The target is the IrrE N-terminal-like domain-containing protein from Bacillus, possibly represented here by a single domain.

Target sequence: MYQLSLLEDRIKTIYTGIGIADPGTWDLELIADRLKIIVHYKNRSSVAVKLLGMACIILDSRLSKKKQWEDFSHELCHHINHVGVQYKLPPLFRELQENQANAFMYHFAVPSFMLKNIKLPATKRESISLISDLFQVTHPFAEKRLDMYFRKLFSFKYQSFMIQKNKEREKILYANN

Starting binder sequence: MSEEEKEELKKWEKELIEEFKGVPKSPSKARLREVQEKFVNAIDLDPAFLFEAQDLNDELFGN

The two are predicted to dock like this:
């Protein structure tokens, strides 16, 4: 059984809080509107910024719609999870925030609580294509996200197996007594 | 960009900051969006203005 981490549970709370539970029922503009985030498109690198008391994300207009959604998910982390202005932070703290934003990006763009309810095709290639289409992310993004998902799912299956073996050992000990 | 154009851009950026400082403490959403779009346009023309805009936001709305 797949159990949500703290991050994954926070993301589920964000989505349910804005009334979204299923893939294919939203686009970037809907999410931004419901999160009260102002989106601008400009010919420059994407950035999260607070302007005049409002949370804004400037998205790189040169990118595909899928890459803009990935960038939105990355920059959103800076509004939700980070305190202070990033360019004023020491380099180590900036690096930590970017690592957190990258982890957030993969889980926000392809949420675990939706992903766990999808019946994936038999092959990895078909699964990548399905996730790319459902969540409107690029194939490399979908592949990395699925690798993260299966690595954790495998860990849960192994842990459950070890717990069951320990229960069977304990049962044998009691039967001999 | 000529030195004259750079000077005009900096003058415009200063006027924009003063325009916002003159906005009432509880402005309408429409007015805030109008001024914010001007800030975003200035950032597009002068990427360094992003830092001044962030500093202004922190001064007026930050911790």
């Amino acid at each position: 059984m797949y159990q949500l981490s703290l991050l994954e549970d926070r993301i589920k709370t964000i989505y349910t809080g804005i009334g979204i539970a299923d893939p294919g029922t939203w686009d970037l503009e809907l999410i931004a509107d419901r999160l009260k985030i102002i989106v601008h498109y400009k010919n420059r690198s994407s950035v999260a910024v607070k302007l005049l008391g409002m949370a804004c994300i400037i998205l790189d207009s040169r990118l595909s719609k899928k890459k803009q959604w990935e960038d939105f998910s990355h920059e959103l982390c800076h509004h939700i999870n980070h305190v202070g202005v990033q360019y004023k932070l020491p380099p180590l703290f900036r690096e930590l925030q970017e690592n957190q934003a990258n982890a957030f990006m993969y889980h926000f763009a392809v949420p675990s609580f939706m992903l766990k309810n999808i019946k994936l095709p038999a092959t990895k290639r078909e699964s990548i294509s399905l996730i790319s289409d459902l969540f409107q992310v690029t194939h490399p993004f979908a592949e990395k996200r699925l690798d993260m998902y299966f690595r954790k799912l495998f860990s849960f299956k192994y842990q459950s197996f070890m717990i069951q073996k320990n229960k069977e050992r304990e049962k044998i000990l009691y039967a001999n007594n | 960009m000529s030195e004259e154009e750079k000077e005009e851009l900096k003058k415009w950026e200063k006027e924009l900051i003063e325009e916002f400082k003159g906005v009432p403490k509880s402005p309408s959403k429409a007015r805030l969006r109008e001024v914010q779009e001007k800030f975003v346009n200035a950032i597009d023309l002068d990427p360094a203005f992003l830092f001044e805009a962030q500093d202004l936001n922190d001064e007026l709305f930050g911790n």

All structures and binding outcomes described here are computed predictions, with no experimental measurements behind them.

## Variant 1: D44K+P47W

With D44K+P47W, predicted affinity decreases relative to the starting design, the first parent. In that design, binder D44 on helix 2 rests against target K42, and binder P47 on helix 3 grazes target R44. The variant has no reliable bound model. A lysine beside target K42 could be repelled, but the bulky tryptophan may also be responsible.

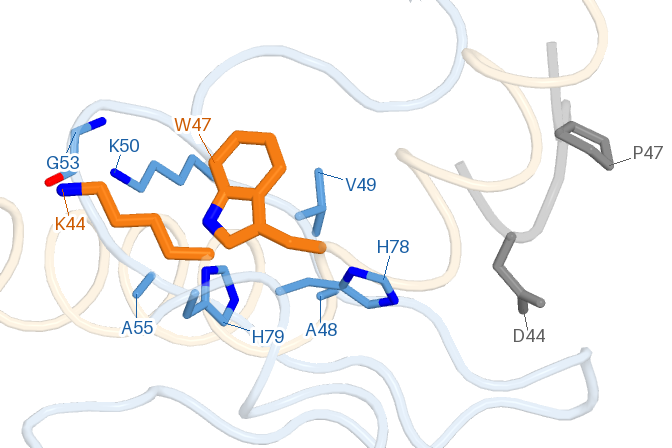
D44K+P47W overlaid on the parent's pose, with old side chains in gray, new ones in orange and target residues, including V49, K50 and H78, in blue. Here and below, any dashes link polar atoms that lie close in one sampled model; some don't hold up in repeat predictions, and the text doesn't count them.

## Variant 2: R33A+F61N

R33A+F61N also decreases predicted affinity. Binder R33 on helix 2 has no persistent partner, whereas binder F61 on helix 3 covers the target loop residues L52 and G53. The variant cannot be placed with confidence, but exchanging that ring for a small polar amide seems the likelier cause.

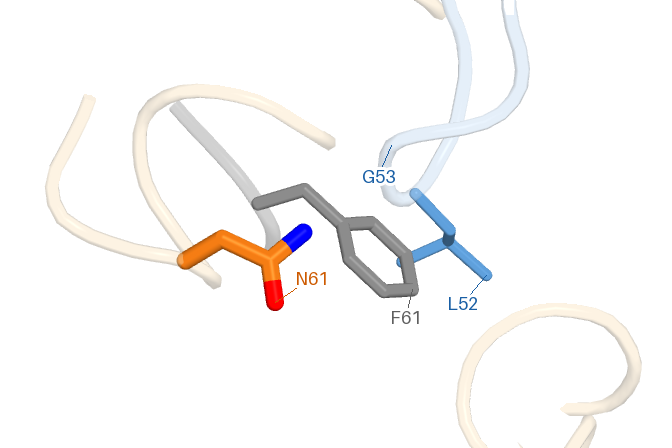
F61N beside target L52 and G53.

## Variant 3: N57F+N63F

For N57F+N63F, predicted affinity decreases. Binder N57 on helix 3 touches target K50 and hydrogen-bonds to the backbone of target L52 and G53, while the binder's terminal N63 makes no lasting contact. Phenylalanine cannot form those side-chain bonds, which may explain why no well-defined complex emerges.

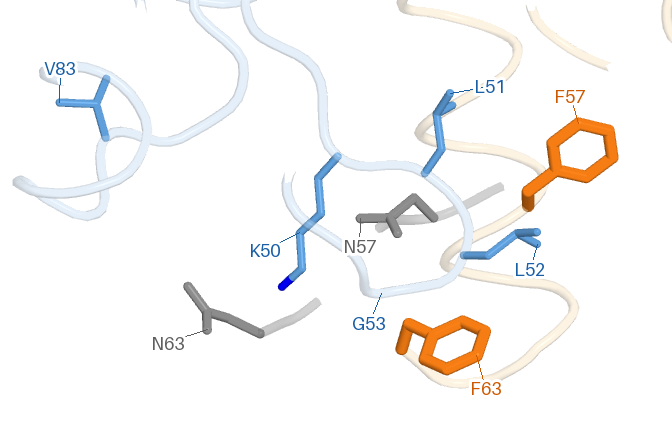
N57F+N63F with target K50 through G53 and V83.

## Variant 4: E37D+F61V

E37D+F61V brings a decrease in predicted affinity. Binder E37 on helix 2 only brushes target H40, so suspicion falls mainly on binder position 61, where valine offers less surface than phenylalanine for covering target L52 and G53. The variant's placement is too uncertain to confirm this.

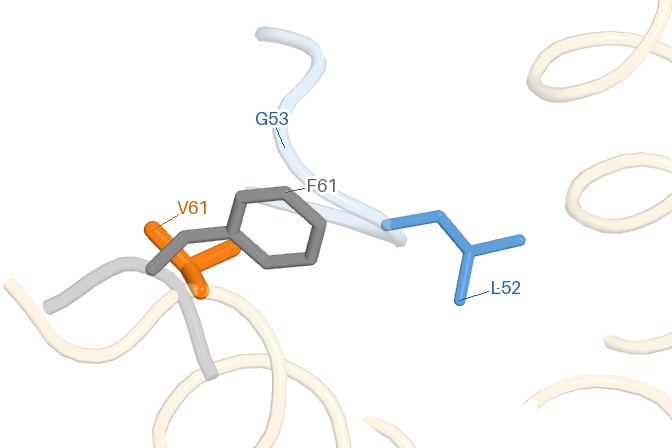
F61V overlaid on the parent's pose, near target L52 and G53.

## Variant 5: F20S+F51I

When F20S+F51I is introduced, predicted affinity decreases, and the starting design remains the parent. Binder F20 on helix 1 lies against target L52, and binder F51 on helix 3 meets target Y87 through packing and a backbone hydrogen bond. Either lost ring could matter, and no dependable model of the variant is available to distinguish them.

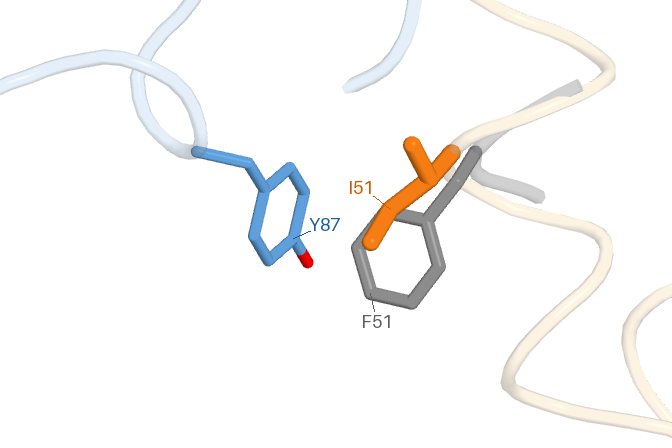
F51I beside target Y87.

## Variant 6: L32K+D44A

L32K+D44A greatly increases predicted affinity and becomes the parent. On binder helix 2, L32 only skims target L52 and M54, whereas K32 packs against both, presumably through its aliphatic stem. Binder A44 retains the contact with target K42, and alanine generally stabilizes a helix better than aspartate does. Binder V23, I43 and N57 also gain contacts with target L52, R44 and L51, respectively. The binder appears to seat more closely, although neither mutation can be credited alone.

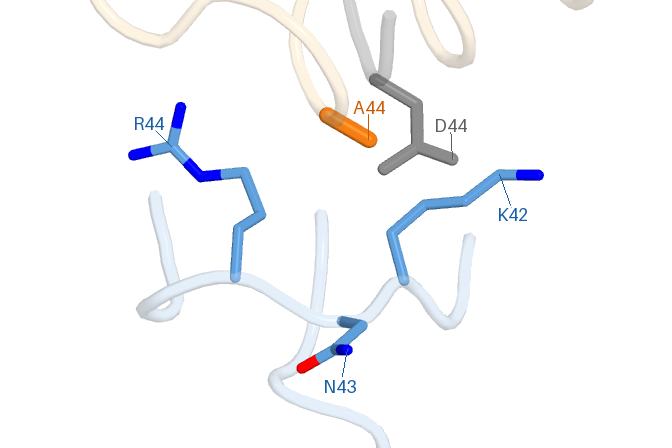
D44A with target K42, N43 and R44.

## Variant 7: F20W+Q36M

F20W+Q36M leaves predicted affinity essentially unchanged and is not carried forward. Binder W20 reaches target L51 as well as L52. Binder M36 gives up glutamine's hydrogen bond to target H40, still touches target H40 and L51, and exchanges target C56 for M54. Contacts elsewhere around target L51 and L52 are both gained and lost, so the effects may cancel.

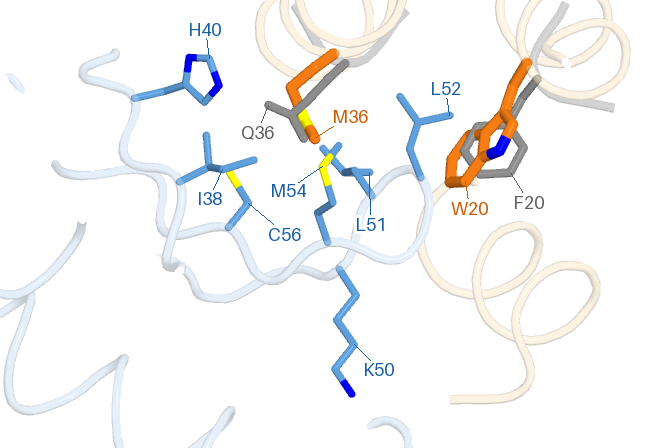
F20W+Q36M among target H40, L51, L52 and M54.

## Variant 8: Q36H+F51E

With Q36H+F51E, predicted affinity decreases. Binder H36 preserves the hydrogen bond to target H40 and adds packing against target I38 and M54. Binder E51 still touches target Y87 but loses the backbone hydrogen bond, and binder V23, K32 and N57 shed contacts with target L52, M54 and L51, respectively. These losses may outweigh what histidine adds.

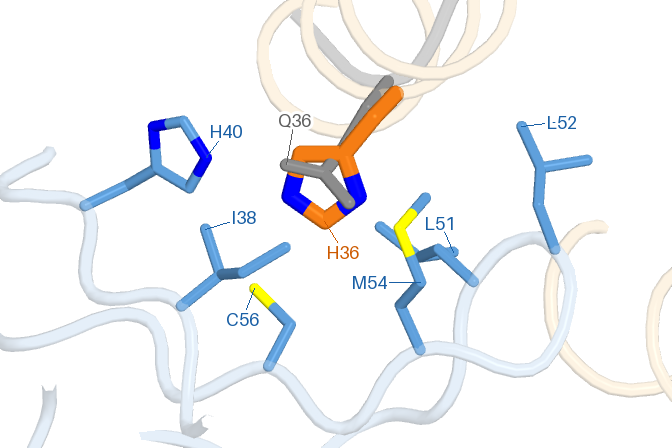
Q36H among target I38, H40, L51 and M54.

## Variant 9: A44W+F61S

A44W+F61S causes a large decrease in predicted affinity, and no convincing binding mode remains. Tryptophan may crowd target K42 where alanine fits, while serine removes the ring that covers target L52 and G53. Either change could disrupt the interface.

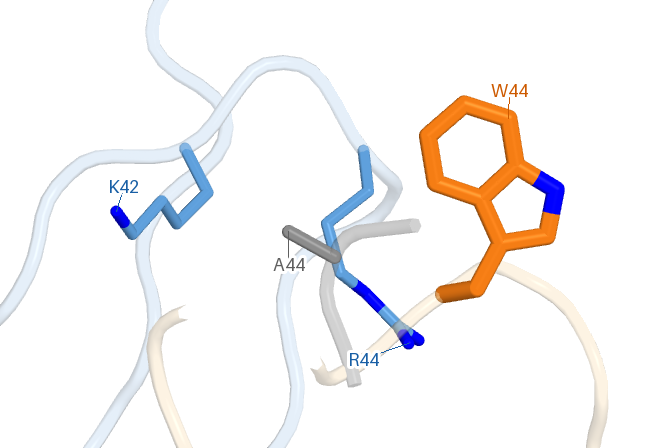
A44W near target K42 and R44.

## Variant 10: Q36V+F61Y

With Q36V+F61Y, predicted affinity increases sharply, and this variant becomes the parent. Binder Q36 hydrogen-bonds to target H40 and touches target L51 and C56; V36 instead sits against the target strand residues I38 and L51, a nonpolar surface that plausibly suits a branched hydrocarbon. Binder Y61 maintains the aromatic cover over target L52 and G53. Binder F20 gains target L51 and binder E37 settles against target H40, although binder F51 loses its backbone bond to target Y87. The share of each mutation is unresolved.

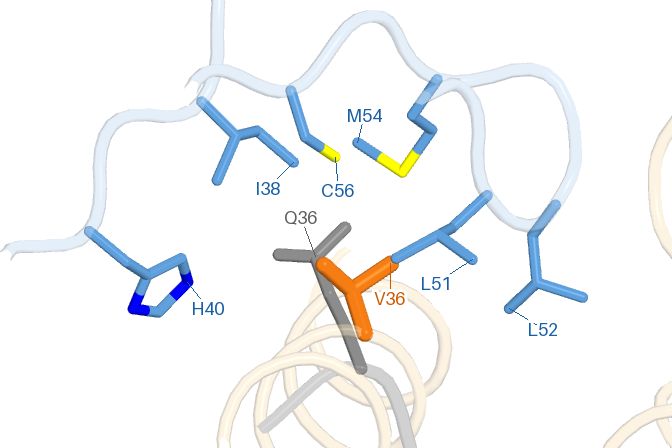
Q36V with target I38, H40 and L51.

## Variant 11: I43W+A44E

I43W+A44E strongly decreases predicted affinity. On helix 2, binder W43 keeps isoleucine's contacts with target R44 and I58 and extends to target K42 and V47. Binder E44 adds a salt bridge to target K42 and backbone-mediated hydrogen bonds with target N43 and R44. Binder Q54 and D58 lose target V85, but the interface otherwise looks richer, so the contacts do not readily explain the result.

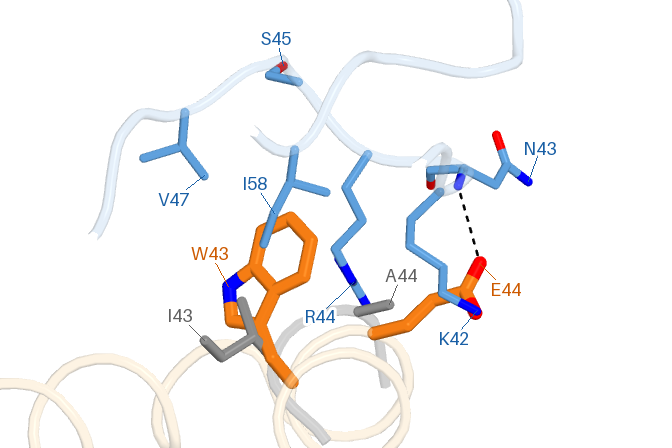
I43W+A44E among target K42, R44, V47 and I58.

## Variant 12: N41D+Q54M

After N41D+Q54M, predicted affinity is about the same, and the parent is retained. At binder position 41 on helix 2, a hydrogen bond to target K42 becomes a salt bridge. On helix 3, binder M54 keeps glutamine's contacts with target V85 and Y87 and adds target V49. Both replacements appear compatible with their surroundings, without a joint advantage.

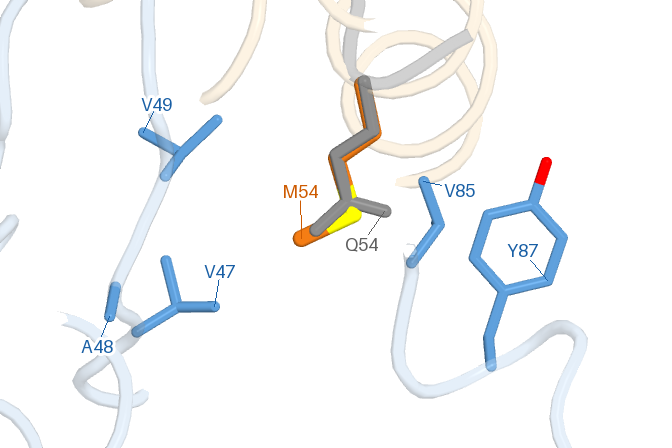
Q54M near target V49, V85 and Y87.

## Variant 13: R33M+V36I

R33M+V36I increases predicted affinity and is carried forward as the parent. Binder M33 packs against target I38, whereas arginine has no stable partner. Binder I36, one carbon larger than valine, retains target I38 and L51 and also reaches target M54 and C56. Together they probably bury this hydrophobic patch more completely.

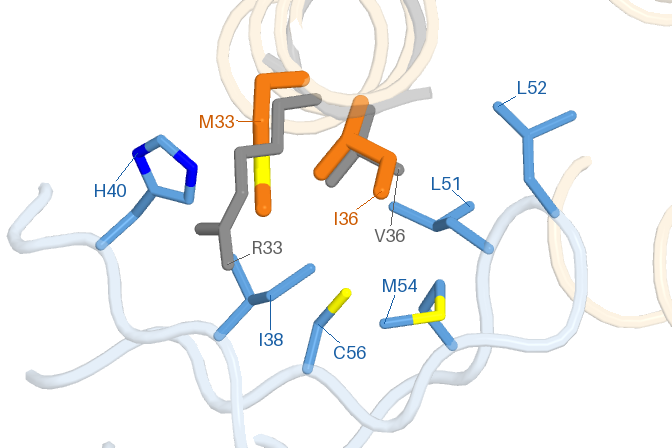
R33M+V36I with target I38, L51, M54 and C56.

## Variant 14: K32V+A53D

For K32V+A53D, the decrease in predicted affinity is large, and the bound arrangement becomes uncertain. Valine may be too short to replace binder K32 against target L52 and M54. Binder A53 on helix 3 lightly touches target L51, so aspartate could also bring a charge unfavorably close to a nonpolar side chain.

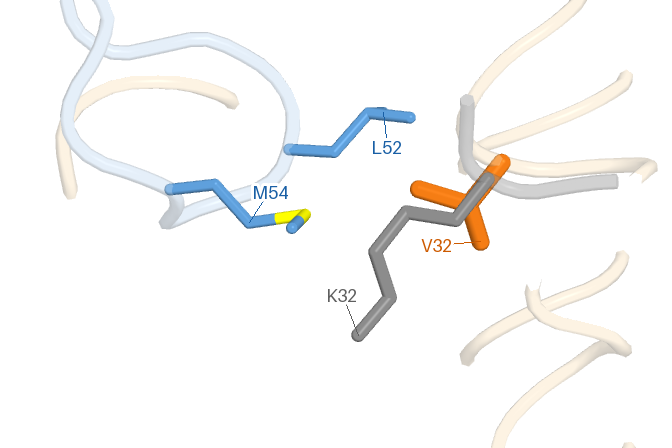
K32V beside target L52 and M54.

## Variant 15: E37D+F51I

E37D+F51I has no appreciable effect on predicted affinity and is not kept. Binder D37 still meets target H40, and binder I51 still packs against target Y87, though without the backbone hydrogen bond present in this parent. Binder Q54 shifts from target V85 to V49. This tolerance suggests that F61V and F20S drive the decreases in variants 4 and 5, although the parent differs.

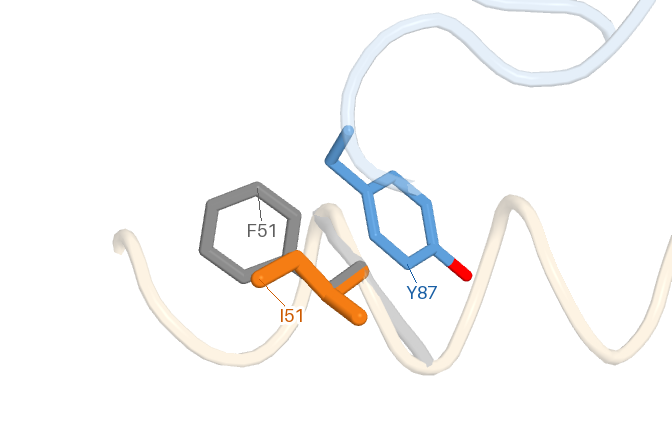
F51I with target Y87.

## Variant 16: F20M+A44G

With F20M+A44G, predicted affinity decreases steeply, and the complex cannot be modelled reliably. Flexible methionine may replace the binder F20 ring poorly against target L51 and L52. Glycine removes the binder A44 methyl group beside target K42 and may loosen helix 2.

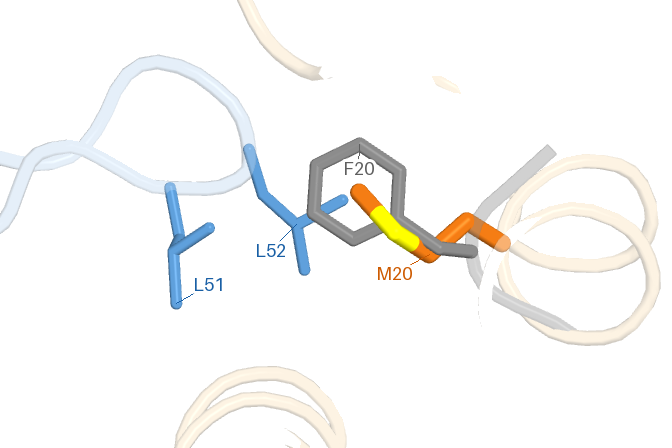
F20M near target L51 and L52.

## Variant 17: M33S+Y61R

M33S+Y61R decreases predicted affinity. Binder S33 loses methionine's contact with target I38, and binder R61 keeps target L52 but not G53. Binder D55 also ceases to pack against target Y87. Reduced nonpolar coverage at either mutated site is a plausible cause.

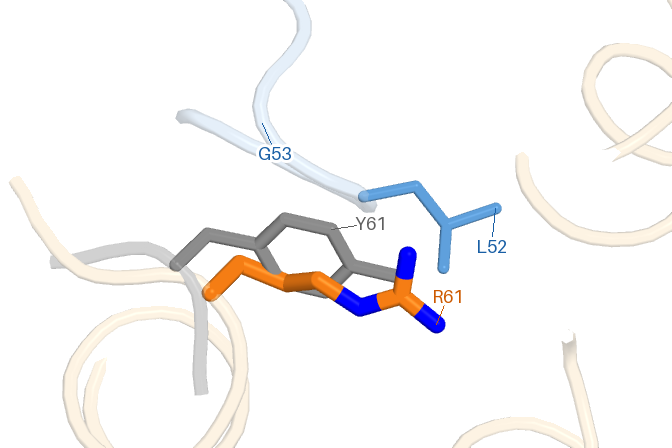
Y61R beside target L52 and G53.

## Variant 18: I43V+L50E

I43V+L50E produces a large decrease in predicted affinity. Binder V43 retains target I58 but no longer reaches target R44. On helix 3, binder L50 lies across target V47 and V49; E50 gives up the former and forms a salt bridge with target R44. Binder I36 and D55 also lose packing against target C56 and Y87, respectively. The new charge pair apparently cannot compensate for the lost packing.

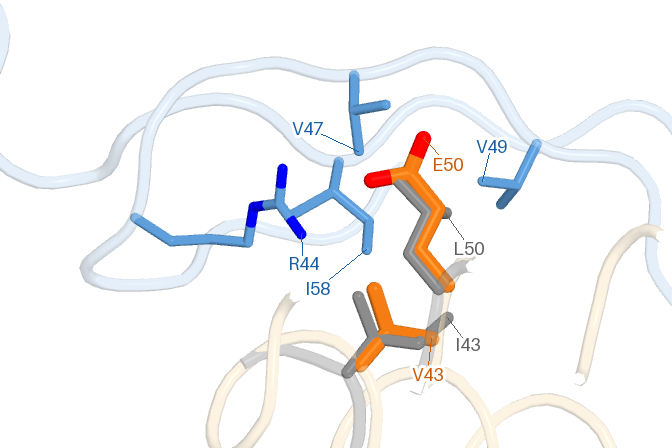
I43V+L50E among target R44, V47, V49 and I58.

## Variant 19: V40I+Q54M

With V40I+Q54M, predicted affinity holds roughly steady, and the parent stands. On helix 2, binder I40 adds target L51 to valine's contacts with target H40, K42 and I58, while binder M54 again adds target V49. Binder I36 and N63 pick up target L52 and G84, respectively. The contacts do not reveal why this extra packing brings no benefit.

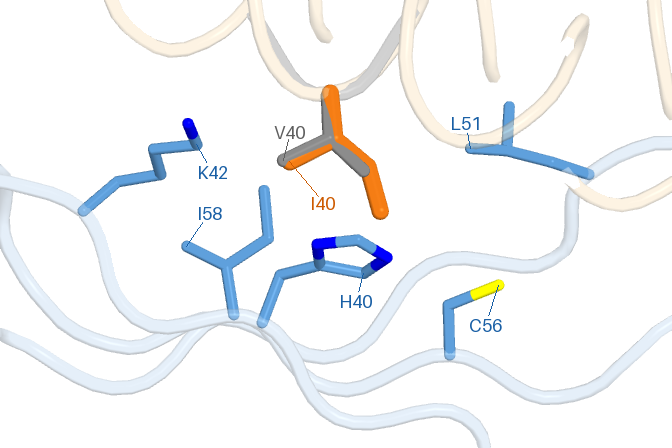
V40I with target H40, K42, L51 and I58.

## The final design and the target's preferences

The best design by predicted affinity is variant 13, which carries L32K+R33M+Q36I+D44A+F61Y relative to the start. It ranks far above the starting design and has a confidently modelled interface.

Final binder sequence: MSEEEKEELKKWEKELIEEFKGVPKSPSKARKMEVIEKFVNAIALDPAFLFEAQDLNDELYGN

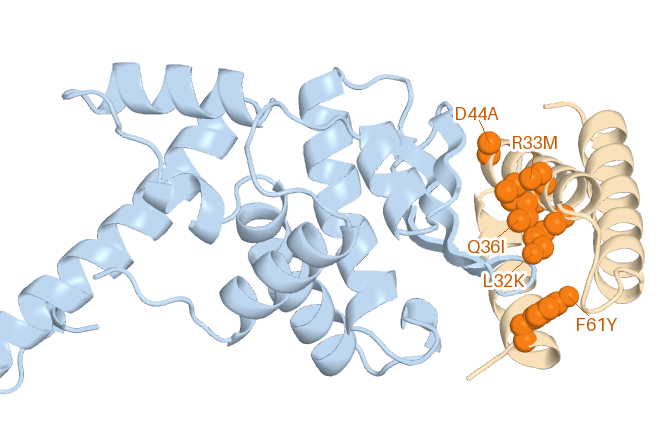
The final complex, with the target in pale blue, the binder in pale orange and side chains that differ from the start as orange spheres.

The predictions favor a binder that encloses target L51 and L52 and covers the adjoining strands, although paired mutations make each positional preference an inference. Around target L51 through M54, they favor aromatic rings at binder positions 20 and 61, a long side chain such as lysine at 32, and asparagine at 57 to bond with the target backbone. Target I38 and its neighbors are best matched by a branched hydrophobic residue at binder position 36, particularly isoleucine together with methionine at 33.

Nonpolar residues at binder positions 40, 43 and 50 cover target I58, V47 and V49, and alanine is the preferred residue at binder position 44. Binder N41 and D55 supply polar links to target K42 and K88, respectively. Binder positions 37, 40, 41, 51 and 54 accept some substitution with little predicted change.

The predictions disfavor nonaromatic residues at binder positions 20 and 61, glycine or bulky or charged residues at 44, and acidic residues at 50 and 53. Added salt bridges bring no predicted gain in these variants and appear a poor exchange for hydrophobic packing.